Swapping side chains on a nanobody against a bacterial VOC domain-containing protein

The target is a VOC domain-containing protein from bacteria: MDTMVFINLPVDDLDRSVAFYQELGYSVNPAFTDETAASIVISDTIYLMLLTKPKFAEFTDKTIAGPDTIEVINSLSVPSKDEVHRIVDAAVLAGGDEDRPAMDLGFMYQRSFADPDGHRWEYVWMDPQAAEDGPHEQ

The starting nanobody, numbered straight along its chain like the target and not by an antibody scheme: DVQLVESGGGLVQPGGSLRLSCAASESIAGIFRLAWYRQGPGEQRELVAVINSDEYTIYADSVKGRFTISRDNAKNMVYLLMSNLRPEDTAVYYCNRGKKYPWGQGTQVTVSS

The predicted pose of the binder on its target:
């Protein structure tokens, strides 16, 4: 069984956050969803766990990052530039904040946004040759 | 502190056209994103159209093909050209940099037969 990743994000409004990620095209995993938590399926091995802030606080004594602080940047690969555009356009229309320009290096194309709670996402396409060999191998 | 002032709203029949204007108090040349939002009666405010500094545009599905956003950095203006208007387009329209910035007064668009 392959290692899986579960990305835990605290949210102010669980229903709002579930709706946001569904607009990006992700489904909910009902087996891990209740009034305090929702599981969003990104892939067979990548899950997003949205937690109400009281629920999230059960697992840490640290202050949850506020709007002027950074926690982590989650970067996901996608198979094409069109998919970068589709997902990020959907995020903006669903209430996300695209506050930075796209990064276009030719071999790589990236757009980014913050979700309604300020959690940062990047969606990146990389030329398959560049992904295999790295940008400096010719 | 860039202030954005909306104008150009009014009463129009279905199928008609309007152009909304958004005048900025300062230069918009360095502003990455400018957008039009609207709020209909009893509804939440929704994003209608976005234009970025590289002129990439995003439109809500409900207005795609009928509305055109543009920006004129030299005149510090953002425009929304609305064509083939429908009763469901009735709303107060707002120009803004994003939801974290203060909202202006907006401009009322009423589409009624």
């Amino acid at each position: 069984m392959d290692t899986m990743v579960f990305i835990n994000l605290p949210v102010d409004d669980l229903d709002r956050s579930v709706a946001f990620y569904q607009e990006l095209g992700y489904s909910v995993n009902p087996a891990f969803t209740d009034e305090t938590a929702a599981s969003i399926v990104i892939s067979d091995t990548i899950y997003l766990m949205l937690l109400t802030k009281p629920k999230f606080a059960e697992f840490t004594d640290k202050t949850i990052a506020g709007p002027d602080t950074i926690e982590v940047i989650n970067s996901l690969s996608v198979p094409s530039k069109d998919e970068v555009h589709r997902i990020v356009d959907a995020a903006v229309l669903a209430g996300g904040d695209e506050d930075r320009p796209a990064m276009d290096l030719g071999f790589m194309y990236q757009r980014s946004f913050a979700d309604p709670d300020g959690h940062r996402w990047e969606y990146v396409w990389m030329d398959p040759q560049a992904a295999e060999d790295g940008p400096h191998e010719q | 502190d860039v202030q954005l002032v909306e104008s150009g709203g009014g009463l129009v029949q279905p199928g008609g056209s309007l152009r909304l204007s958004c005048a900025a108090s300062e230069s918009i040349a360095g502003i990455f994103r400018l957008a039009w939002y609207r709020q209909g009666p009893g509804e939440q405010r929704e994003l209608v159209a976005v234009i970025n500094s590289d002129e990439y545009t995003i439109y809500a599905d409900s207005v795609k093909g009928r509305f055109t956003i543009s920006r004129d950095n030299a005149k510090n203006m953002v425009y929304l050209l609305m064509s083939n208007l429908r009763p469901e387009d009735t709303a107060v329209y707002y120009c803004n940099r994003g939801k974290k910035y203060p909202w202006g007064q907006g401009t009322q668009v009423t589409v009624s037969s």

Every structure and binding effect here is computed rather than measured, so however believable they seem, they remain predictions.

1. What happens with lysine in place of Arg33, in the nanobody's CDR1? Prediction: the swap improves binding. Arg33 forms a salt bridge with the target's Asp97 and a hydrogen bond to the backbone of the target's Glu98. Lysine, also long and positive, suits this acidic loop and keeps both. Meanwhile the nanobody's Lys100 loses its own salt bridge to Asp97, so the contacts do not explain the gain. This mutant becomes the working design.

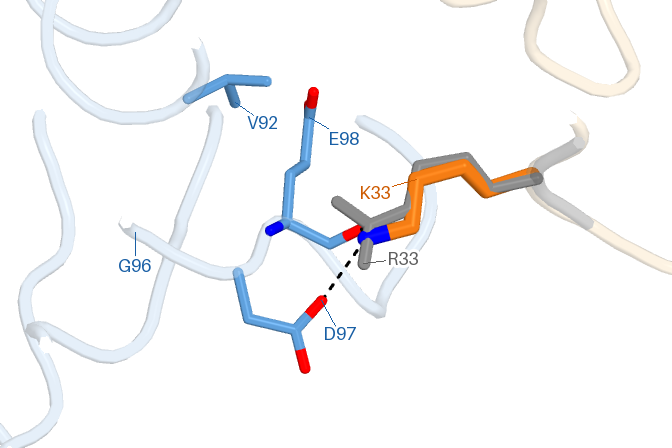
Lysine in place of Arg33 near the target's Asp97 and Glu98, with the old side chain in gray, the new one in orange and target residues in blue. Each close-up shows one of several predicted models, with close polar atoms joined by dashes; the text goes by what most predictions agree on, which may be fewer bonds.

2. How does the working design fare with aspartate in place of Tyr56, in CDR2? Prediction: it ranks far worse. The tyrosine lies against the target's His85 and Asp89, both on a helix, and Arg111, on a strand, and hydrogen bonds to all three. With aspartate, the nanobody has no reliable placement on the target. The short side chain probably cannot cover the same surface, and its negative charge may be unwelcome beside Asp89. Tyr56 stays.

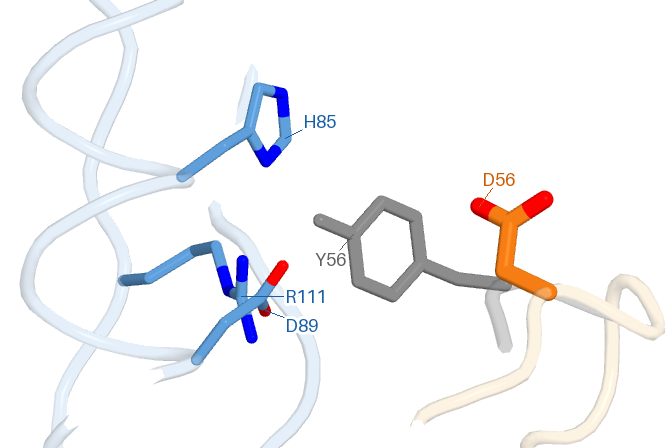
Aspartate in place of Tyr56, with the target's His85, Asp89 and Arg111.

3. What does glycine in place of Phe32 do to CDR1? Prediction: it greatly destabilizes the complex. The phenylalanine ring rests along four consecutive residues of a target loop: Glu98, Asp99, Arg100 and Pro101. Even a charged loop offers a ring somewhere to sit, on its backbone, the carbon stems of its side chains and here a proline. Glycine has no side chain to offer in return, which is likely why the mutant yields no trustworthy binding arrangement. The working design keeps Phe32.

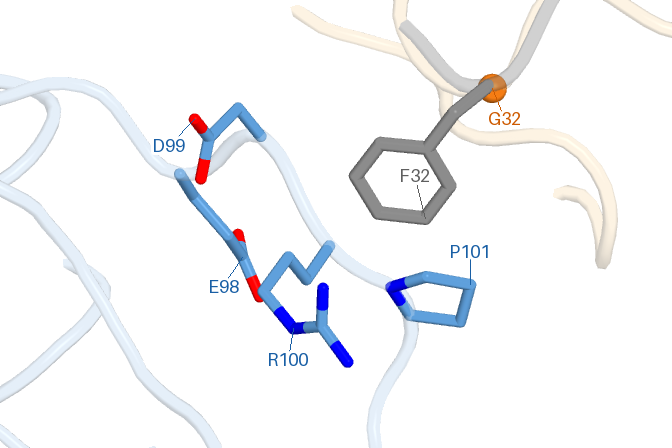
Glycine in place of Phe32, with the mutant overlaid on the earlier design's pose beside the target's Glu98, Asp99, Arg100 and Pro101.

4. And alanine in place of Ile58, in CDR2? Prediction: the swap is expected to hurt badly. Ile58 presses against Asp89, Val92 and Leu93 on the target's helix, next to the nanobody's framework residue Leu47, which also meets Val92 and Leu93. The alanine mutant cannot be positioned with confidence. A lone methyl group presumably falls short of this greasy patch and leaves it poorly covered. Ile58 is retained.

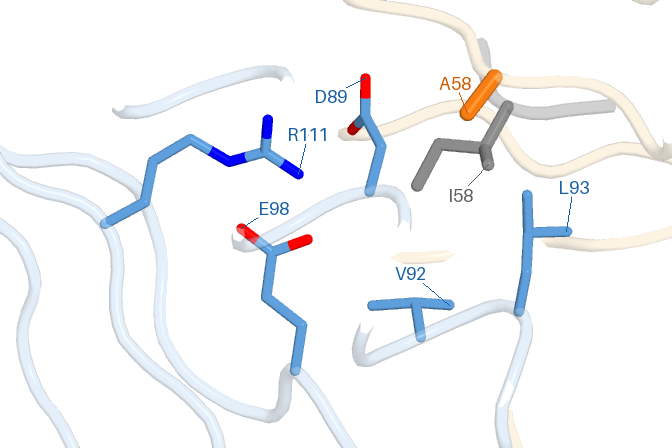
Alanine in place of Ile58, with target residues including Asp89, Val92 and Leu93.

5. What comes of tyrosine in place of Asn52, also in CDR2? Prediction: this mutant ranks better. The asparagine only grazes the target's Glu98, whereas tyrosine packs against it and hydrogen bonds to both Glu98 and Arg111. A tyrosine hydroxyl can donate and accept hydrogen bonds, which plausibly suits a spot between an acid and a base.

The neighbors adjust as well. The nanobody's Lys33 gives up its salt bridge to the target's Asp97 and leans on Glu98, while Tyr56 lets go of the target's His85. In CDR3, Lys99 gains a hydrogen bond to the backbone of the target's Gly95, and Lys100 a salt bridge to the target's Asp99. Tyr52 joins Lys33 in the working design.

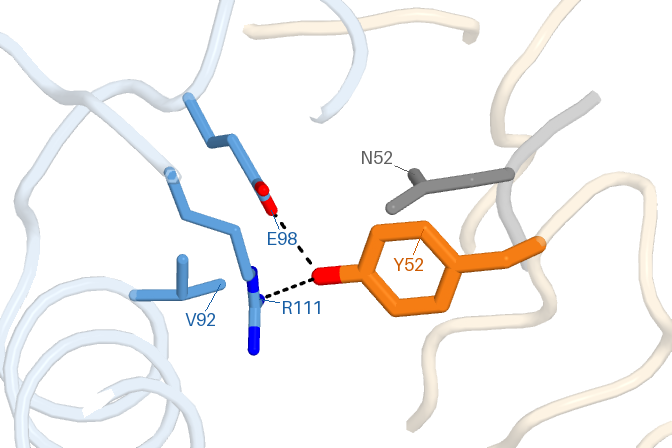
Tyrosine in place of Asn52, with the target's Val92, Glu98 and Arg111.

6. What follows from tyrosine in place of Phe32, phenylalanine in place of Tyr56 and valine in place of Ile58? Prediction: together they severely impair binding. Each swap looks mild. One adds a hydroxyl to the ring lying on the target's Glu98 to Pro101 loop, one removes the hydroxyl from the ring that hydrogen bonds to the target's Asp89, and one trims a carbon from the side chain on the target's helix. Yet no dependable model of the complex emerges. Small changes at three contact points may add up, though the blame cannot be divided among them. None is kept.

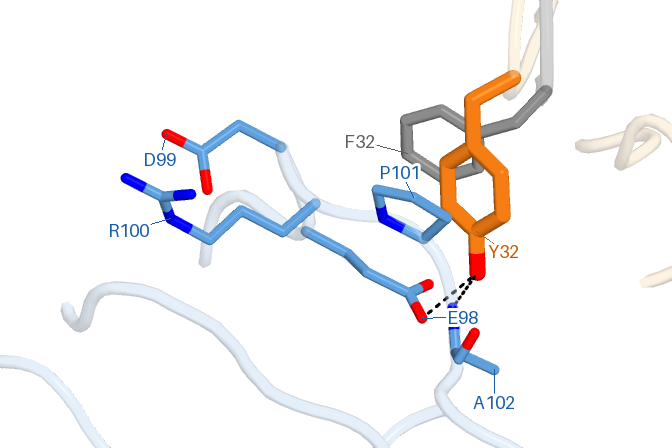
Tyrosine in place of Phe32, with the target's loop from Glu98 to Ala102.

7. Does leucine in place of Ile31, in CDR1, make a difference? Prediction: the ranking is essentially unchanged. Neither side chain stays in contact with the target, and the two match in size and are similarly greasy. Elsewhere, the nanobody's Tyr56 regains its packing on the target's His85, Lys33 stops packing on the target's Glu98, and Lys100 no longer sits near the like-charged Arg120 of the target. These shifts bring no clear net benefit, and the working design keeps Ile31.

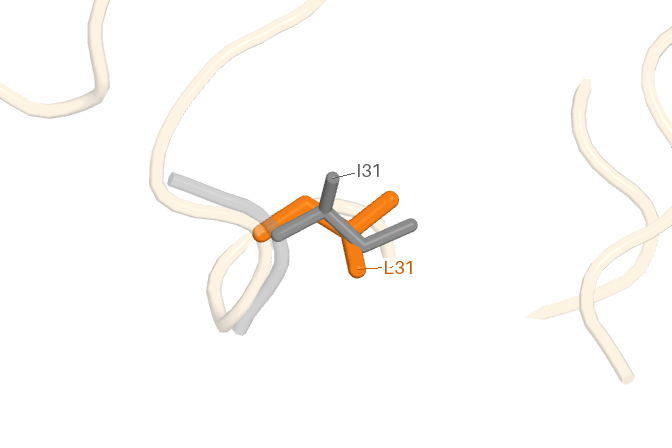
Leucine in place of Ile31, with no target residue near enough to be drawn.

8. What about serine in place of Ala29 in CDR1, with proline in place of Lys99 and arginine in place of Tyr101 in CDR3? Prediction: the combination stabilizes the complex. Nanobody positions 29 and 101 make no lasting contact with the target before or after. At position 99, lysine's hydrogen bond to the backbone of the target's Gly95 gives way to proline packing against the target's Asp97. The nanobody's Lys100 now packs on Asp97 too, losing both its salt bridge to the target's Asp99 and its closeness to the target's positive Arg120.

Proline restricts the backbone and may hold CDR3 in a shape that fits, but no mutant separates its effect from those of the other two swaps. All three enter the working design.

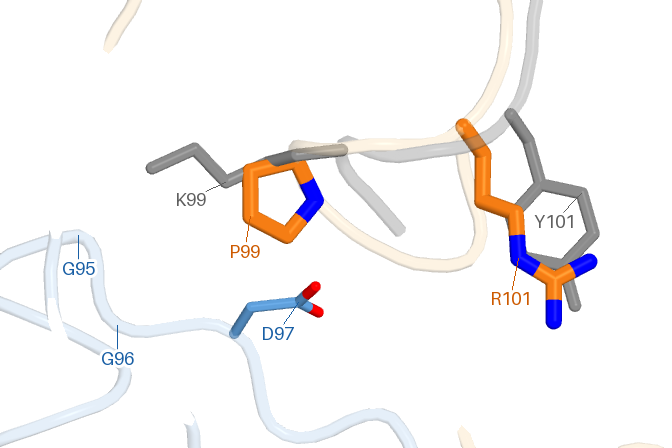
Proline in place of Lys99 and arginine in place of Tyr101, with the target's Gly95, Gly96 and Asp97.

9. How does CDR2 respond to leucine in place of Val50, histidine in place of Tyr56 and threonine in place of Ile58? Prediction: the mutant ranks much worse. Leucine does pack against the target's Val92, which valine only brushes. Histidine keeps the hydrogen bond to the target's Asp89 but not tyrosine's packing there, and the smaller, more polar threonine hardly reaches Asp89 and Leu93, where isoleucine fits closely. The nanobody's Lys100 also slips off the target's Asp97. The pattern suggests that keeping a hydrogen bond and adding one greasy contact cannot repay so much lost packing. The working design stands.

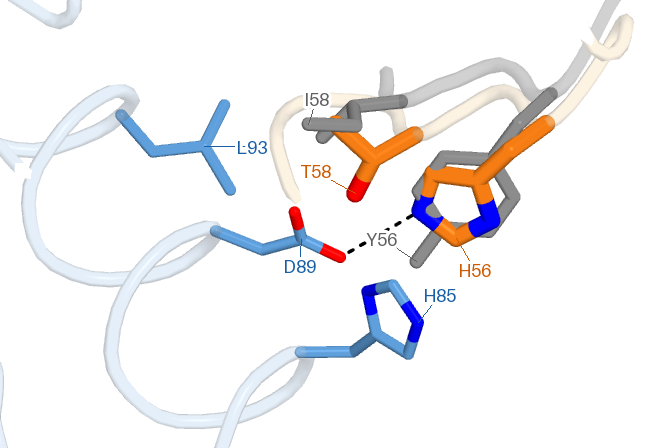
Threonine in place of Ile58 and histidine in place of Tyr56, with the target's His85, Asp89 and Leu93.

10. What is the effect of tyrosine in place of Phe32, tryptophan in place of Ile58 and threonine in place of Pro99? Prediction: the trio is expected to hurt a great deal. The original residues pack, respectively, on the target's Glu98 to Pro101 loop, on its Asp89 and Leu93, and on its Asp97. The mutant has no credible bound arrangement, so its new contacts are unknown. Tryptophan may be too bulky for a site that isoleucine fills, although the added hydroxyl or the loss of proline could matter as much. All three are dropped.

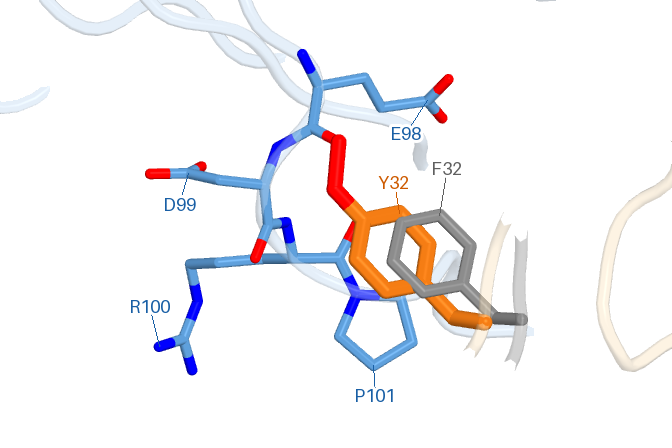
Tyrosine in place of Phe32, with the target's Glu98, Asp99, Arg100 and Pro101.

11. Where do arginine in place of Lys33, threonine in place of Tyr52 and lysine in place of Pro99 leave the nanobody? Prediction: binding is strongly impaired. Lys33 and Tyr52 both grip the target's Glu98, Tyr52 also bonds to its Arg111, and Pro99 sits on its Asp97. Without them, the nanobody's position becomes uncertain. Arg33 and Lys99 both appear in the starting design, so neither rules out a modelled complex in itself. Threonine is probably too short to link Glu98 and Arg111, but it is not tested alone. The working design is unchanged.

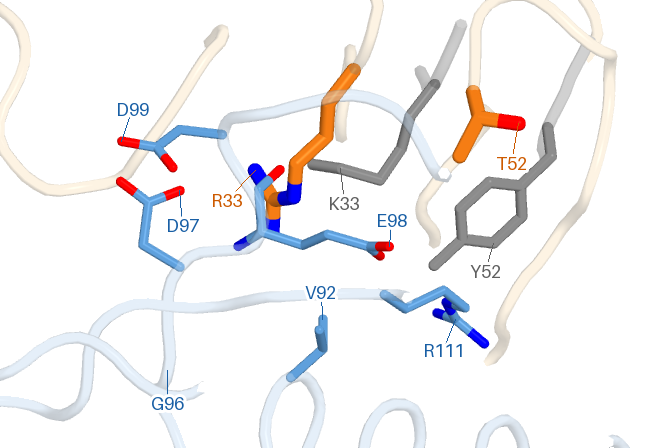
Arginine in place of Lys33 and threonine in place of Tyr52, with target residues including Asp97, Glu98 and Arg111.

12. What if the nanobody carries tyrosine in place of Val50, glutamine in place of Tyr56 and arginine in place of Pro99? Prediction: the complex is heavily destabilized. Val50 lies just within reach of the target's Val92, Tyr56 packs and hydrogen bonds on its Asp89, and Pro99 rests on its Asp97. The mutant gives no convincing model to inspect. A large ring at position 50 could crowd the helix, and glutamine lacks tyrosine's flat packing face. Any attraction between the new arginine and Asp97 is evidently not enough to rescue this combination, which is set aside.

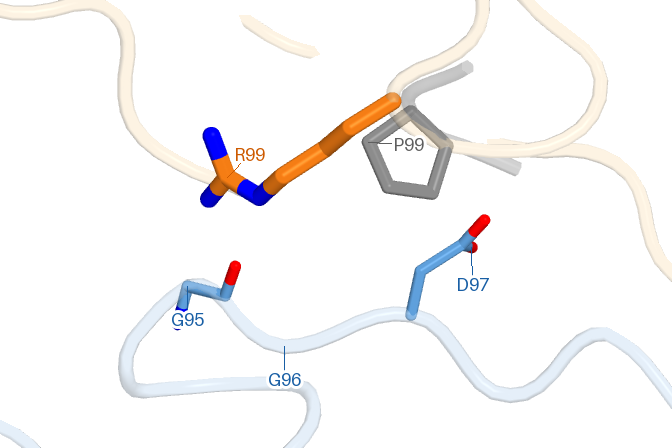
Arginine in place of Pro99, with the target's Gly95, Gly96 and Asp97.

13. How do histidine in place of Phe32, tyrosine in place of Lys33 and glutamine in place of Pro99 work together? Prediction: they rank far below the working design. All three original residues touch the target's loop between Asp97 and Pro101, and Lys33 hydrogen bonds to its backbone at Glu98. The mutant cannot be placed reliably. Histidine is smaller and more polar than phenylalanine, tyrosine removes a positive charge beside an acidic stretch, and glutamine frees the CDR3 backbone. Any of these could contribute, and none is carried forward.

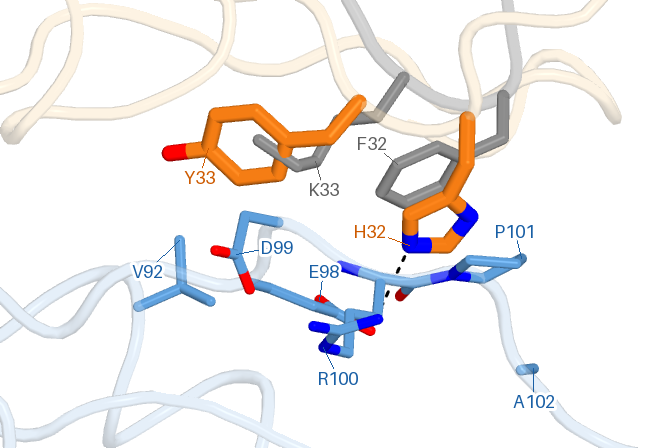
Histidine in place of Phe32 and tyrosine in place of Lys33, with target residues including Glu98, Asp99, Arg100 and Pro101.

14. What results from arginine in place of Lys33, aspartate in place of Tyr59 in CDR2 and leucine in place of Pro99? Prediction: the set is expected to hurt considerably. Lys33 holds the target's Glu98, Pro99 packs on its Asp97, and Tyr59 only skims its Leu93. No well-defined complex is found for the mutant. Aspartate may put a charge too near the greasy patch, or disturb the nanobody's own structure. Every mutant that replaces Pro99 fares badly, but each carries two other swaps, so proline is not shown to be essential. The working design stays as it is.

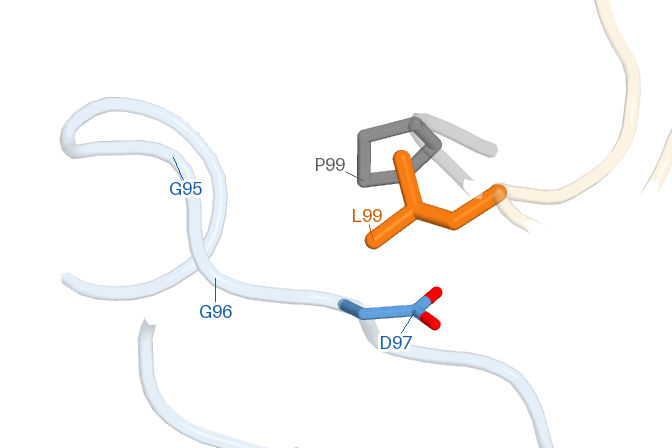
Leucine in place of Pro99, with the mutant overlaid on the earlier design's pose beside the target's Gly95, Gly96 and Asp97.

15. What does arginine in place of Tyr52 bring to CDR2? Prediction: it impairs binding. Tyrosine packs on the target's Glu98 and hydrogen bonds to both Glu98 and Arg111. Arginine forms a salt bridge with Glu98 but brings its positive charge close to Arg111. The nanobody's Lys33 recovers a salt bridge with the target's Asp97, and Lys100 trades its packing on Asp97 for a hydrogen bond to the backbone of the target's Pro116. Repulsion and lost packing seem to outweigh the new bonds, so Tyr52 remains.

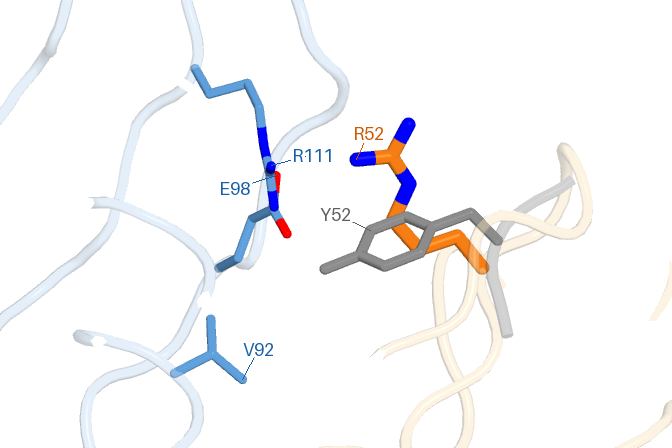
Arginine in place of Tyr52, with the target's Val92, Glu98 and Arg111.

The best design overall is mutant 8, which differs from the start by Ser29, Lys33, Tyr52, Pro99 and Arg101. It ranks far better than the starting nanobody, and its interface is predicted with confidence.

Its sequence: DVQLVESGGGLVQPGGSLRLSCAASESISGIFKLAWYRQGPGEQRELVAVIYSDEYTIYADSVKGRFTISRDNAKNMVYLLMSNLRPEDTAVYYCNRGPKRPWGQGTQVTVSS

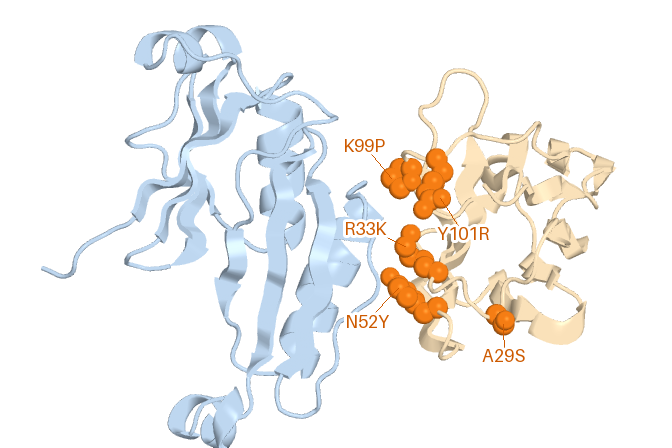
The whole final complex, with the target in pale blue, the nanobody in pale orange and the side chains that differ from the start as orange spheres.

So what does this target want from a binder? On its loop from Asp97 to Pro101, the predictions favor a phenylalanine ring at nanobody position 32 and lysine, ahead of arginine, at 33. The nanobody's Pro99 and Lys100 add packing on the target's Asp97, though proline's benefit is seen only alongside other swaps. On the target's helix, they favor Tyr56 both packing and hydrogen bonding on Asp89, and a medium-sized greasy side chain at 58, where isoleucine works with Leu47 to cover the patch at Val92 and Leu93. Between the target's Glu98 and Arg111, they favor tyrosine at 52, long enough to reach and neutral enough to bond with both.

The predictions argue against stripping down the side chains at nanobody positions 32 and 58, putting a short acid at 56, or setting a positive charge at 52 beside the target's Arg111. They also discourage changing several established contacts at once, even with swaps that look conservative.